The surface that this nanobody covered on the exonuclease domain-containing protein from Halomonas was built largely of loops, including a mostly nonpolar stretch near the N-terminus. Neighboring strands supplied acidic side chains, and helices completed the site. All structures and binding outcomes described here came from computation, and none was measured in an experiment.

Target sequence: MDILAASDFPLITFIDIEASGLHQPNSYPIEVGWADTLGNSDGFLIRPLEDWAHWSPTAEAIHGIKRRELFDKGLPVDRAAELLNNMLGCEVVFCDGLDSDHFWLNRLYEAASVAPSFELADFHQLHKLLSKQHMLSLQRVLKDLAIPHRAKADAERYAKAVLASYSNYGAC

Starting nanobody, numbered sequentially rather than by an antibody scheme: QLQLVESGGGLVQAGGSLRLSCTASGSTRAMGWFRQGPGKEREFVAVIKVNSGNTYYVDSVKGRFTISRDNAKNTLYLQMNSLKSEDTAVYYCAAIEPLSVFFDYWGKGTRVTVSS

This is the structural model for those sequences.
């Protein structure tokens, strides 16, 4: 069994955002998480502004985060945005659900009055970087992995799927 | 066309230290060190992301090796301490160019020999 050859090992960073609900005009980000294919990952809750009052019980049933936890454990928006910029730098970061994630990230950064240092790309843009065979393998692996519905763990799921896709392919 | 030039290899006694350098001719997204020991496949050693500074090390070198970068000089370093005979290898600098995810650019390598 080969140790993964350097030329076959992609370095990709994924991001995921949980929100107060799906209704974009009123919803806001509540949790952000990221992971890369090197095994680095992090995530945190975001403390809502006073006028961020939207809350979907349907969304809560999925992510399991209580609104009170955001006030108890969440970072203020300016510290959340600054921390995320420090962690991600100027990278291109991949997400599933680009329109929604872009909206919620914009809402965070507008509230923090700073600009993001990184760029978002849709997960499907990986077609341009990975072979068709690896993309198909990645999608198969993702289908078999449980979806935790928490931002850090969801980002880790994508990173793990990439690693699994390259381990199985390269090991043949 | 990205060019990578390593230096700093040599012969060193077990327990000793050595510092490798690698200069890149252009912009990179990430730079790393790989090594190939006698009769072995090339293996990952350490990587640094240029923009964030995030690093990752293979378990066998954690606590002994430190990867770092001087962004102004576009130069990558590997500080190798507490060297063991198992660290004997040709060490390769490698890079990922912007907008890519693969280590497509490689130096010619610099030899490190750790004598017991």

Each design was made from, and compared with, the best binder up to that point, called the reference. All changes were in the binder.

The first design combined S52A, V101T and F102L. S52 had only grazed the target around M87. V101 had rested against target P10, L11, I12 and L129, with a backbone hydrogen bond to L11, and F102 against target D8 through P10, L130 and Y166. When these changes were introduced, the predicted verdict was severe impairment. No reliable pose emerged, though a polar threonine and a lost ring plausibly suited this greasy patch poorly.

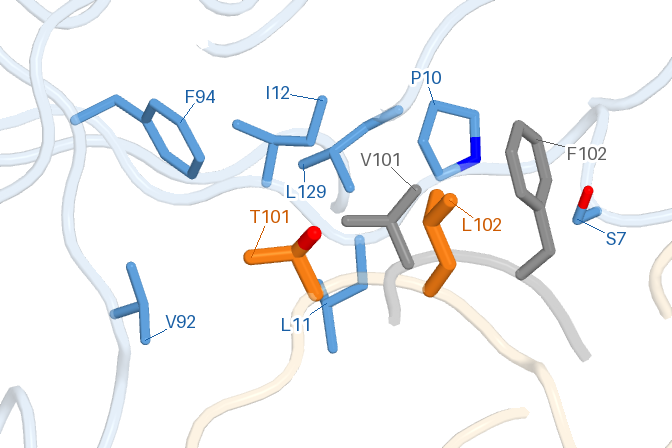
V101T and F102L near target P10, L11, I12 and L129, with old side chains gray, new ones orange and target residues blue. These views use one predicted model apiece and draw its polar contacts as dashes; the text counts only contacts that most of the models share.

F103D replaced a ring that had only brushed target S7 and F9. Following this change, the binder was predicted to bind far more weakly, and it could not be placed with confidence. Such light contacts do not explain the loss; the ring may have supported the binder's own loop, or the charge may have been unwelcome.

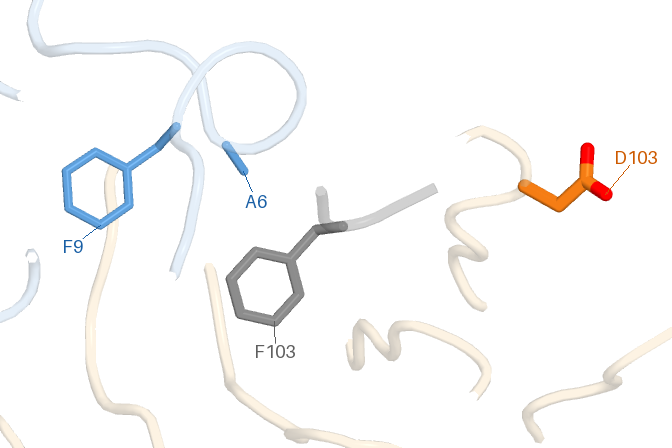
F103D, overlaid on the reference pose, near target A6 and F9.

Y56M exchanged a tyrosine that lay against target L38. Versus the reference, it was predicted to bind about equally well. Methionine kept that contact and reached target L4, suggesting that a flexible nonpolar chain could stand in for the ring. The change was not kept.

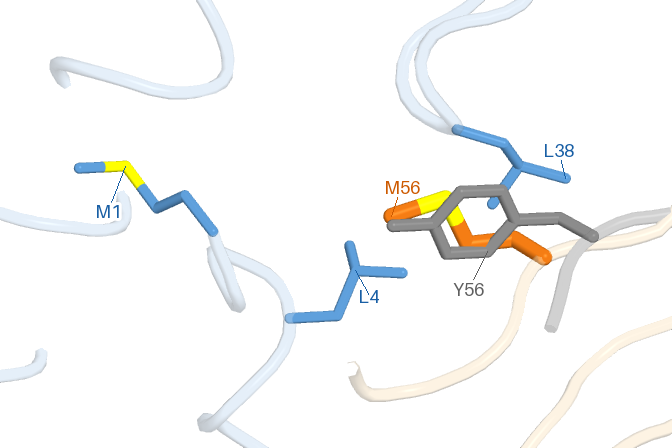
Y56M beside target M1, L4 and L38.

N51Y, L99F and V101I came together. N51 had touched target C90, L99 had scarcely reached target L129, and V101 had occupied the patch around target L11. Predicted binding improved greatly, and this design became the reference. In a shifted pose, F99 lay against target C90, E91, V92, F118 and E119 and formed a backbone hydrogen bond with C90. Y51 added target G89, while I101 kept the valine's partners. The newly seated ring looked the likeliest contributor, although this design alone could not separate the changes.

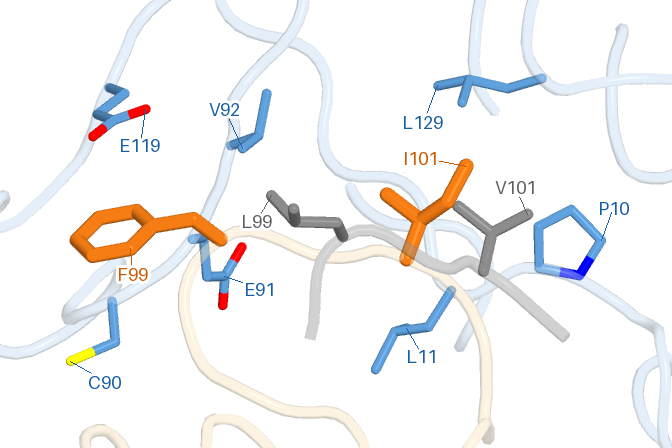
V101I and L99F among target L11, C90, E91, V92, E119 and L129.

F99G removed the ring lying across target C90 through V92, F118 and E119. Carrying it, the modelled complex appeared less stable than the reference. Glycine made no lasting contact, the pose moved, and binder K49 lost its salt bridge to target E91. The phenylalanine probably anchored its loop, which glycine would also make more flexible.

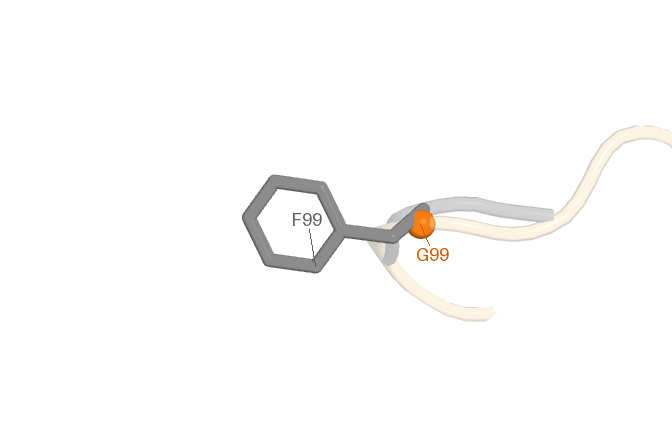
F99G, with the earlier binder overlaid on the new pose and no target residue near enough to draw.

N54T altered a residue that rested on target N40 in the reference. The computed verdict was roughly neutral for binding, and the reference stayed. Threonine only skimmed target N40 and M87, so the asparagine's contact had probably been worth little.

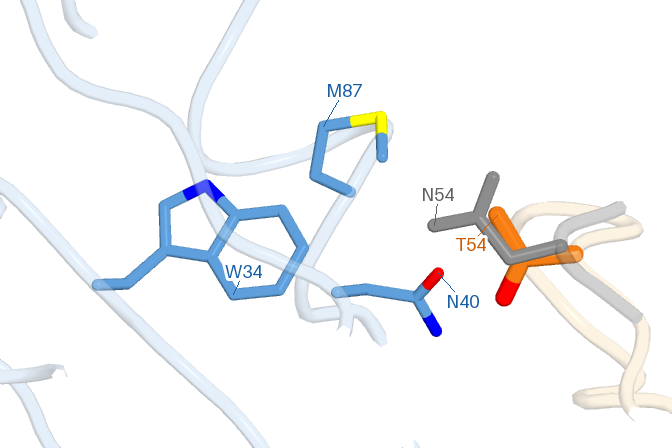
N54T near target W34, N40 and M87.

The next design joined R29F, I96L and F99S. R29 had made hydrogen bonds to target T13 and the L11 backbone, plus a salt bridge to E91. I96 had touched target L11, and F99 the patch around target C90. With these introduced, the prediction was severe impairment. F29 met target C90 and E91 but could not replace the polar bonds, L96 still touched target L11, and S99 held no steady contact. Losing both arginine and the ring at 99 likely compounded the damage.

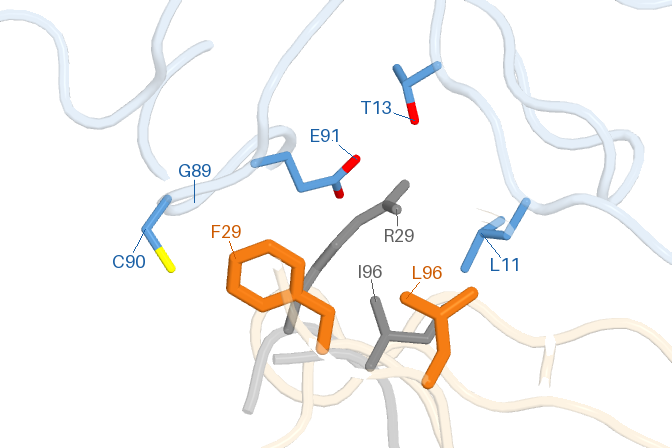
R29F and I96L near target L11, T13, C90 and E91.

N54S was paired with F99G, at positions that had contacted target N40 and the C90 patch respectively. Following these changes, the binder was expected to bind far more weakly. S54 hardly reached target N40, G99 had no stable partner, and binder R29 lost its hydrogen bond to target T13. The drop exceeded that of F99G alone, so serine may have added a cost once the ring was gone.

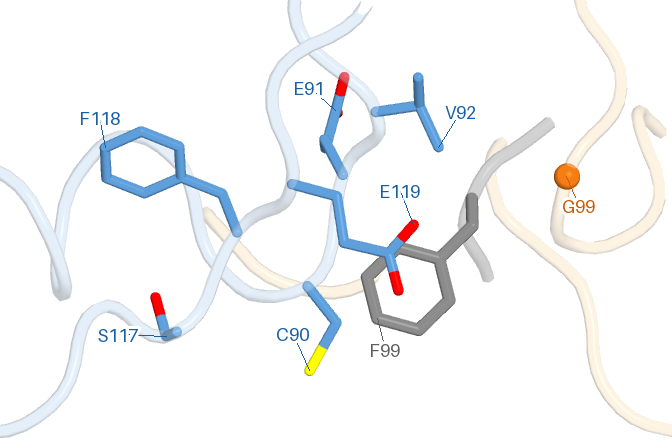
F99G opposite target C90, E91, V92, F118 and E119.

Y51L, S52G and F99T altered residues that had lain against target G89 and C90, target M87, and the C90 patch, in that order. Versus the reference, the design was predicted to bind far worse. L51 and T99 made only glancing contacts, and G52 made no steady one. Shrinking these side chains together probably loosened this whole side of the interface.

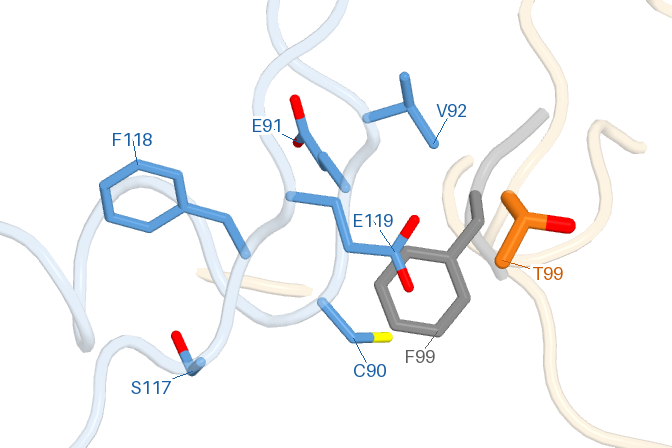
F99T facing target C90, E91, V92, F118 and E119.

Y51V replaced only the tyrosine that lay on target G89 and C90. Predicted binding improved, and the change was carried into a new reference. Valine kept both partners and added target N86. A compact, branched side chain seemed to fit this end of the target helix better than a long aromatic one.

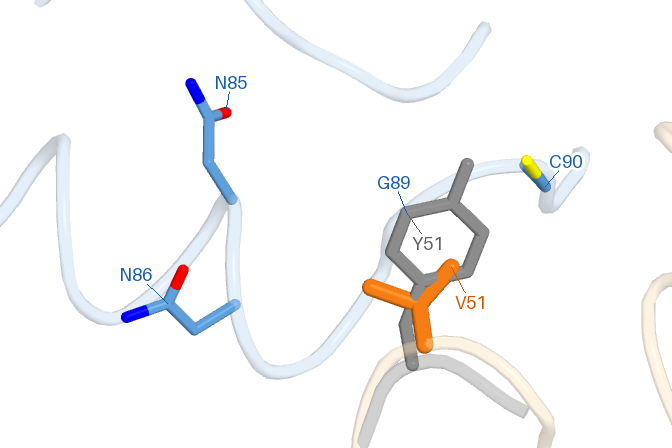
Y51V beside target N85, N86, G89 and C90.

N54L and Y56W followed, where N54 had touched target N40 and Y56 had touched target L4 and L38. Carrying both, the modelled complex appeared more stable, and it became the reference. L54 reached target W34 as well as N40, while W56 kept target L38 alone. Leucine against an aromatic ring offered a plausible hydrophobic gain, but neither change was tried separately.

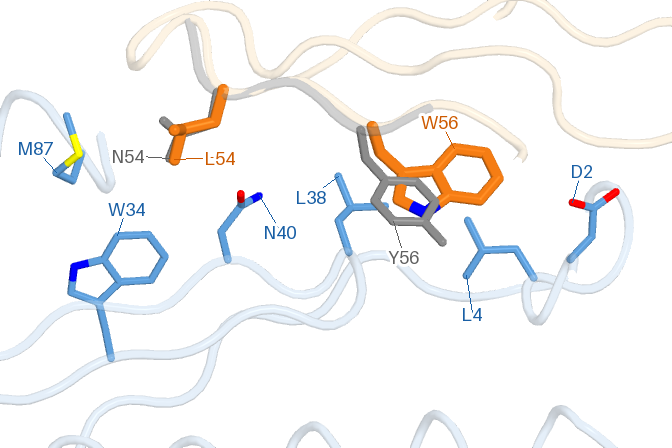
Y56W and N54L near target L4, W34, L38 and N40.

F99I substituted the ring that now contacted target C90, E91, F118 and E119. The computed verdict was destabilizing for binding. Isoleucine found no steady contact, the backbone bond to target C90 disappeared, and binder V51 lost target N86 and C90. Hydrophobicity alone was apparently insufficient, as the original leucine had also suggested; the site seemed to need the ring's reach and flat face.

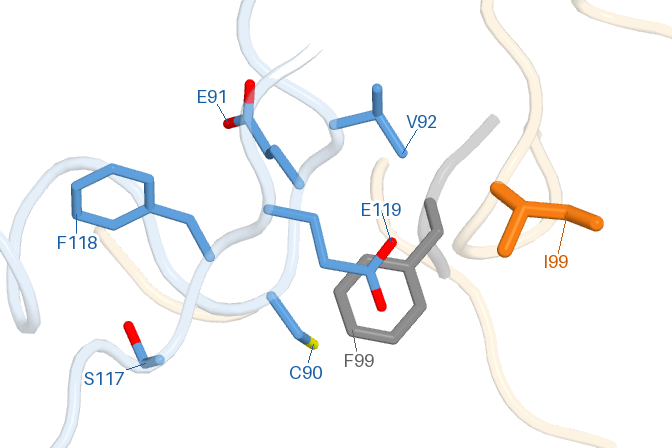
F99I opposite target C90, E91, F118 and E119.

V47L, K49H and W56L changed residues that all touched target L38, with K49 also forming salt bridges to target D36 and E91. Once they were introduced, the predicted result was severe impairment. Both leucines still met target L38, but H49 touched only target L11, and binder L54 lost target W34. Histidine is shorter than lysine and mostly uncharged, so the missing salt bridges were a likely cause, perhaps alongside the smaller side chain at 56.

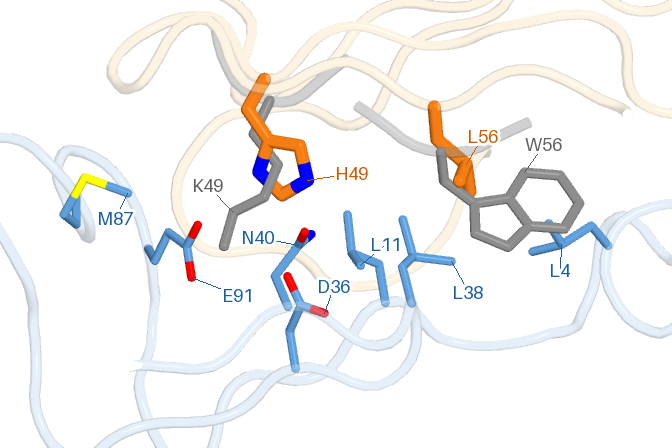
K49H and W56L near target L11, D36, L38 and E91.

Another design combined V47M, P98K and I101Y. V47 had rested on target L38, P98 had grazed target C90, and I101 had sat among target P10, L11, I12 and L129. Following these changes, much weaker binding was predicted. M47 kept target L38 and K98 met target C90. Y101 retained the backbone bond but traded packing on target L11 and I12 for V92 and F94. Tyrosine may have been too bulky, and removing proline may have relaxed a useful loop shape.

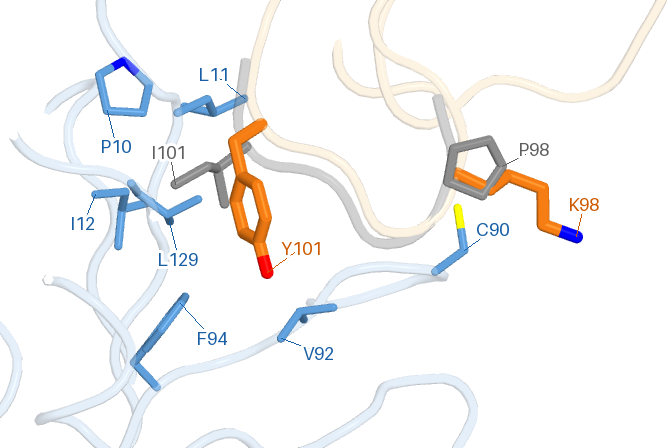
I101Y and P98K among target L11, I12, C90, V92 and F94.

K49A with I101Y replaced the lysine bridging target D36 and E91 and the isoleucine beside target L11 and I12. Versus the reference, the pair was predicted to bind worse. A49 had no lasting contact, and Y101 again turned toward target V92 and F94. Lost charge pairing and altered packing were both credible causes, and their shares could not be separated.

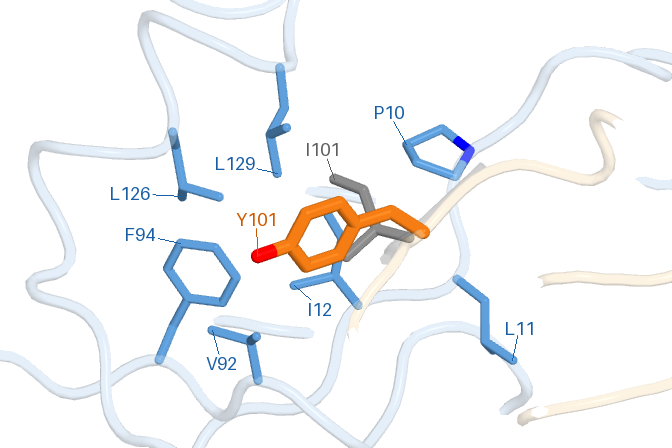
I101Y near target P10, L11, I12, V92, F94 and L129.

S52M, P98L and F103Y came next. S52 had lain against target M87, while P98 and F103 had only brushed target C90 and S7 respectively. Predicted binding worsened sharply. M52 moved to target N86, L98 met target C90 as binder V51 lost it, and Y103 skimmed target F9. These modest shifts did not explain so large a loss, though crowding or a disturbed binder loop might have.

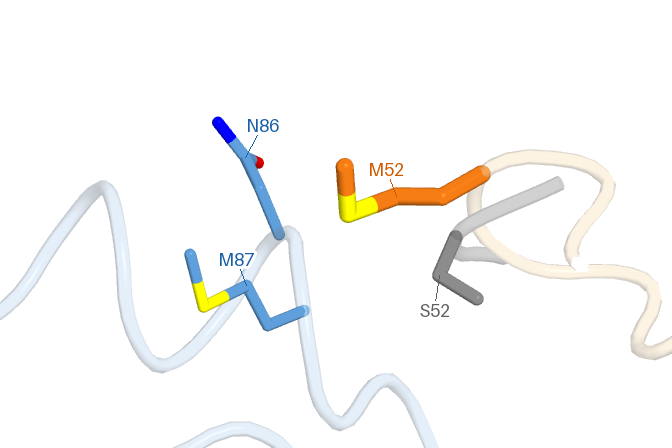
S52M beside target N86 and M87.

F102R put a charged side chain in place of a ring touching target D8, P10 and L129. Carrying it, the modelled complex appeared about as stable as the reference, and the change was not adopted. Arginine kept target P10 and made a hydrogen bond to the target L129 backbone, which may have offset the lost packing.

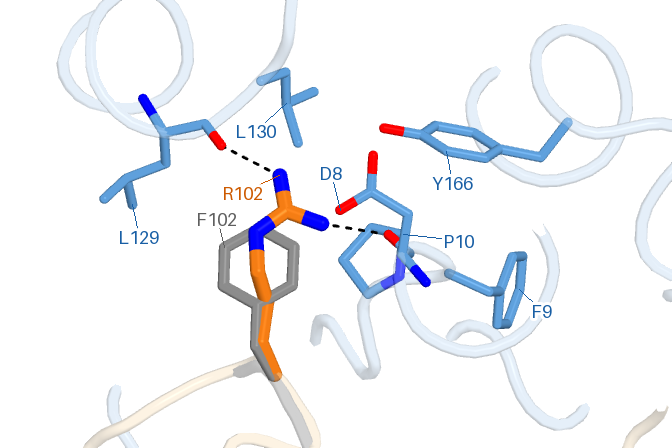
F102R among target D8, P10, L129, L130 and Y166.

The best design overall carried N51V, N54L, Y56W, L99F and V101I relative to the start. It was predicted to bind far better than the starting nanobody, with a confidently modelled interface.

Final sequence: QLQLVESGGGLVQAGGSLRLSCTASGSTRAMGWFRQGPGKEREFVAVIKVVSGLTWYVDSVKGRFTISRDNAKNTLYLQMNSLKSEDTAVYYCAAIEPFSIFFDYWGKGTRVTVSS

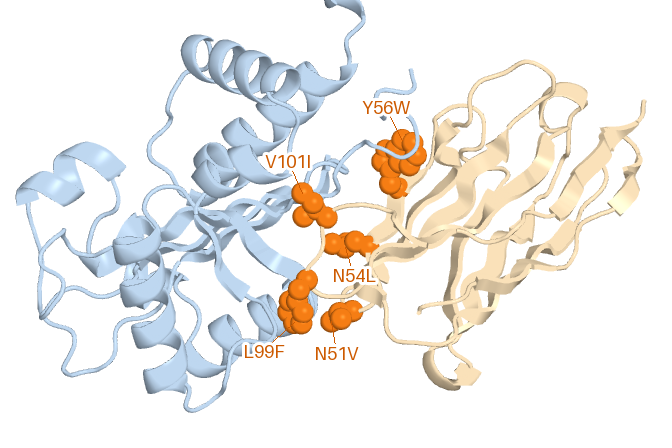
The whole final complex, with the target pale blue, the binder pale orange and side chains that differ from the start as orange spheres.

Taken together, the predictions favored nonpolar packing arranged around positive charges. The clearest requirement was phenylalanine at binder position 99, lying across target C90, E91, F118 and E119. A branched aliphatic residue at 101 suited the target's P10 to I12 loop, where it also bonded to the backbone. Binder R29 and K49 answered target E91, with K49 also reaching D36, although both were changed only in combinations. Compact valine was favored at 51, and leucine at 54 together with tryptophan at 56 suited target W34 and L38. Position 102 tolerated arginine, and 56 had earlier tolerated methionine.

The predictions argued against small or aliphatic residues at 99 and aspartate at 103. With less certainty, because those changes came in groups, they also disfavored removing the charge at 29 or 49, placing threonine or tyrosine at 101, and replacing binder S52 or P98.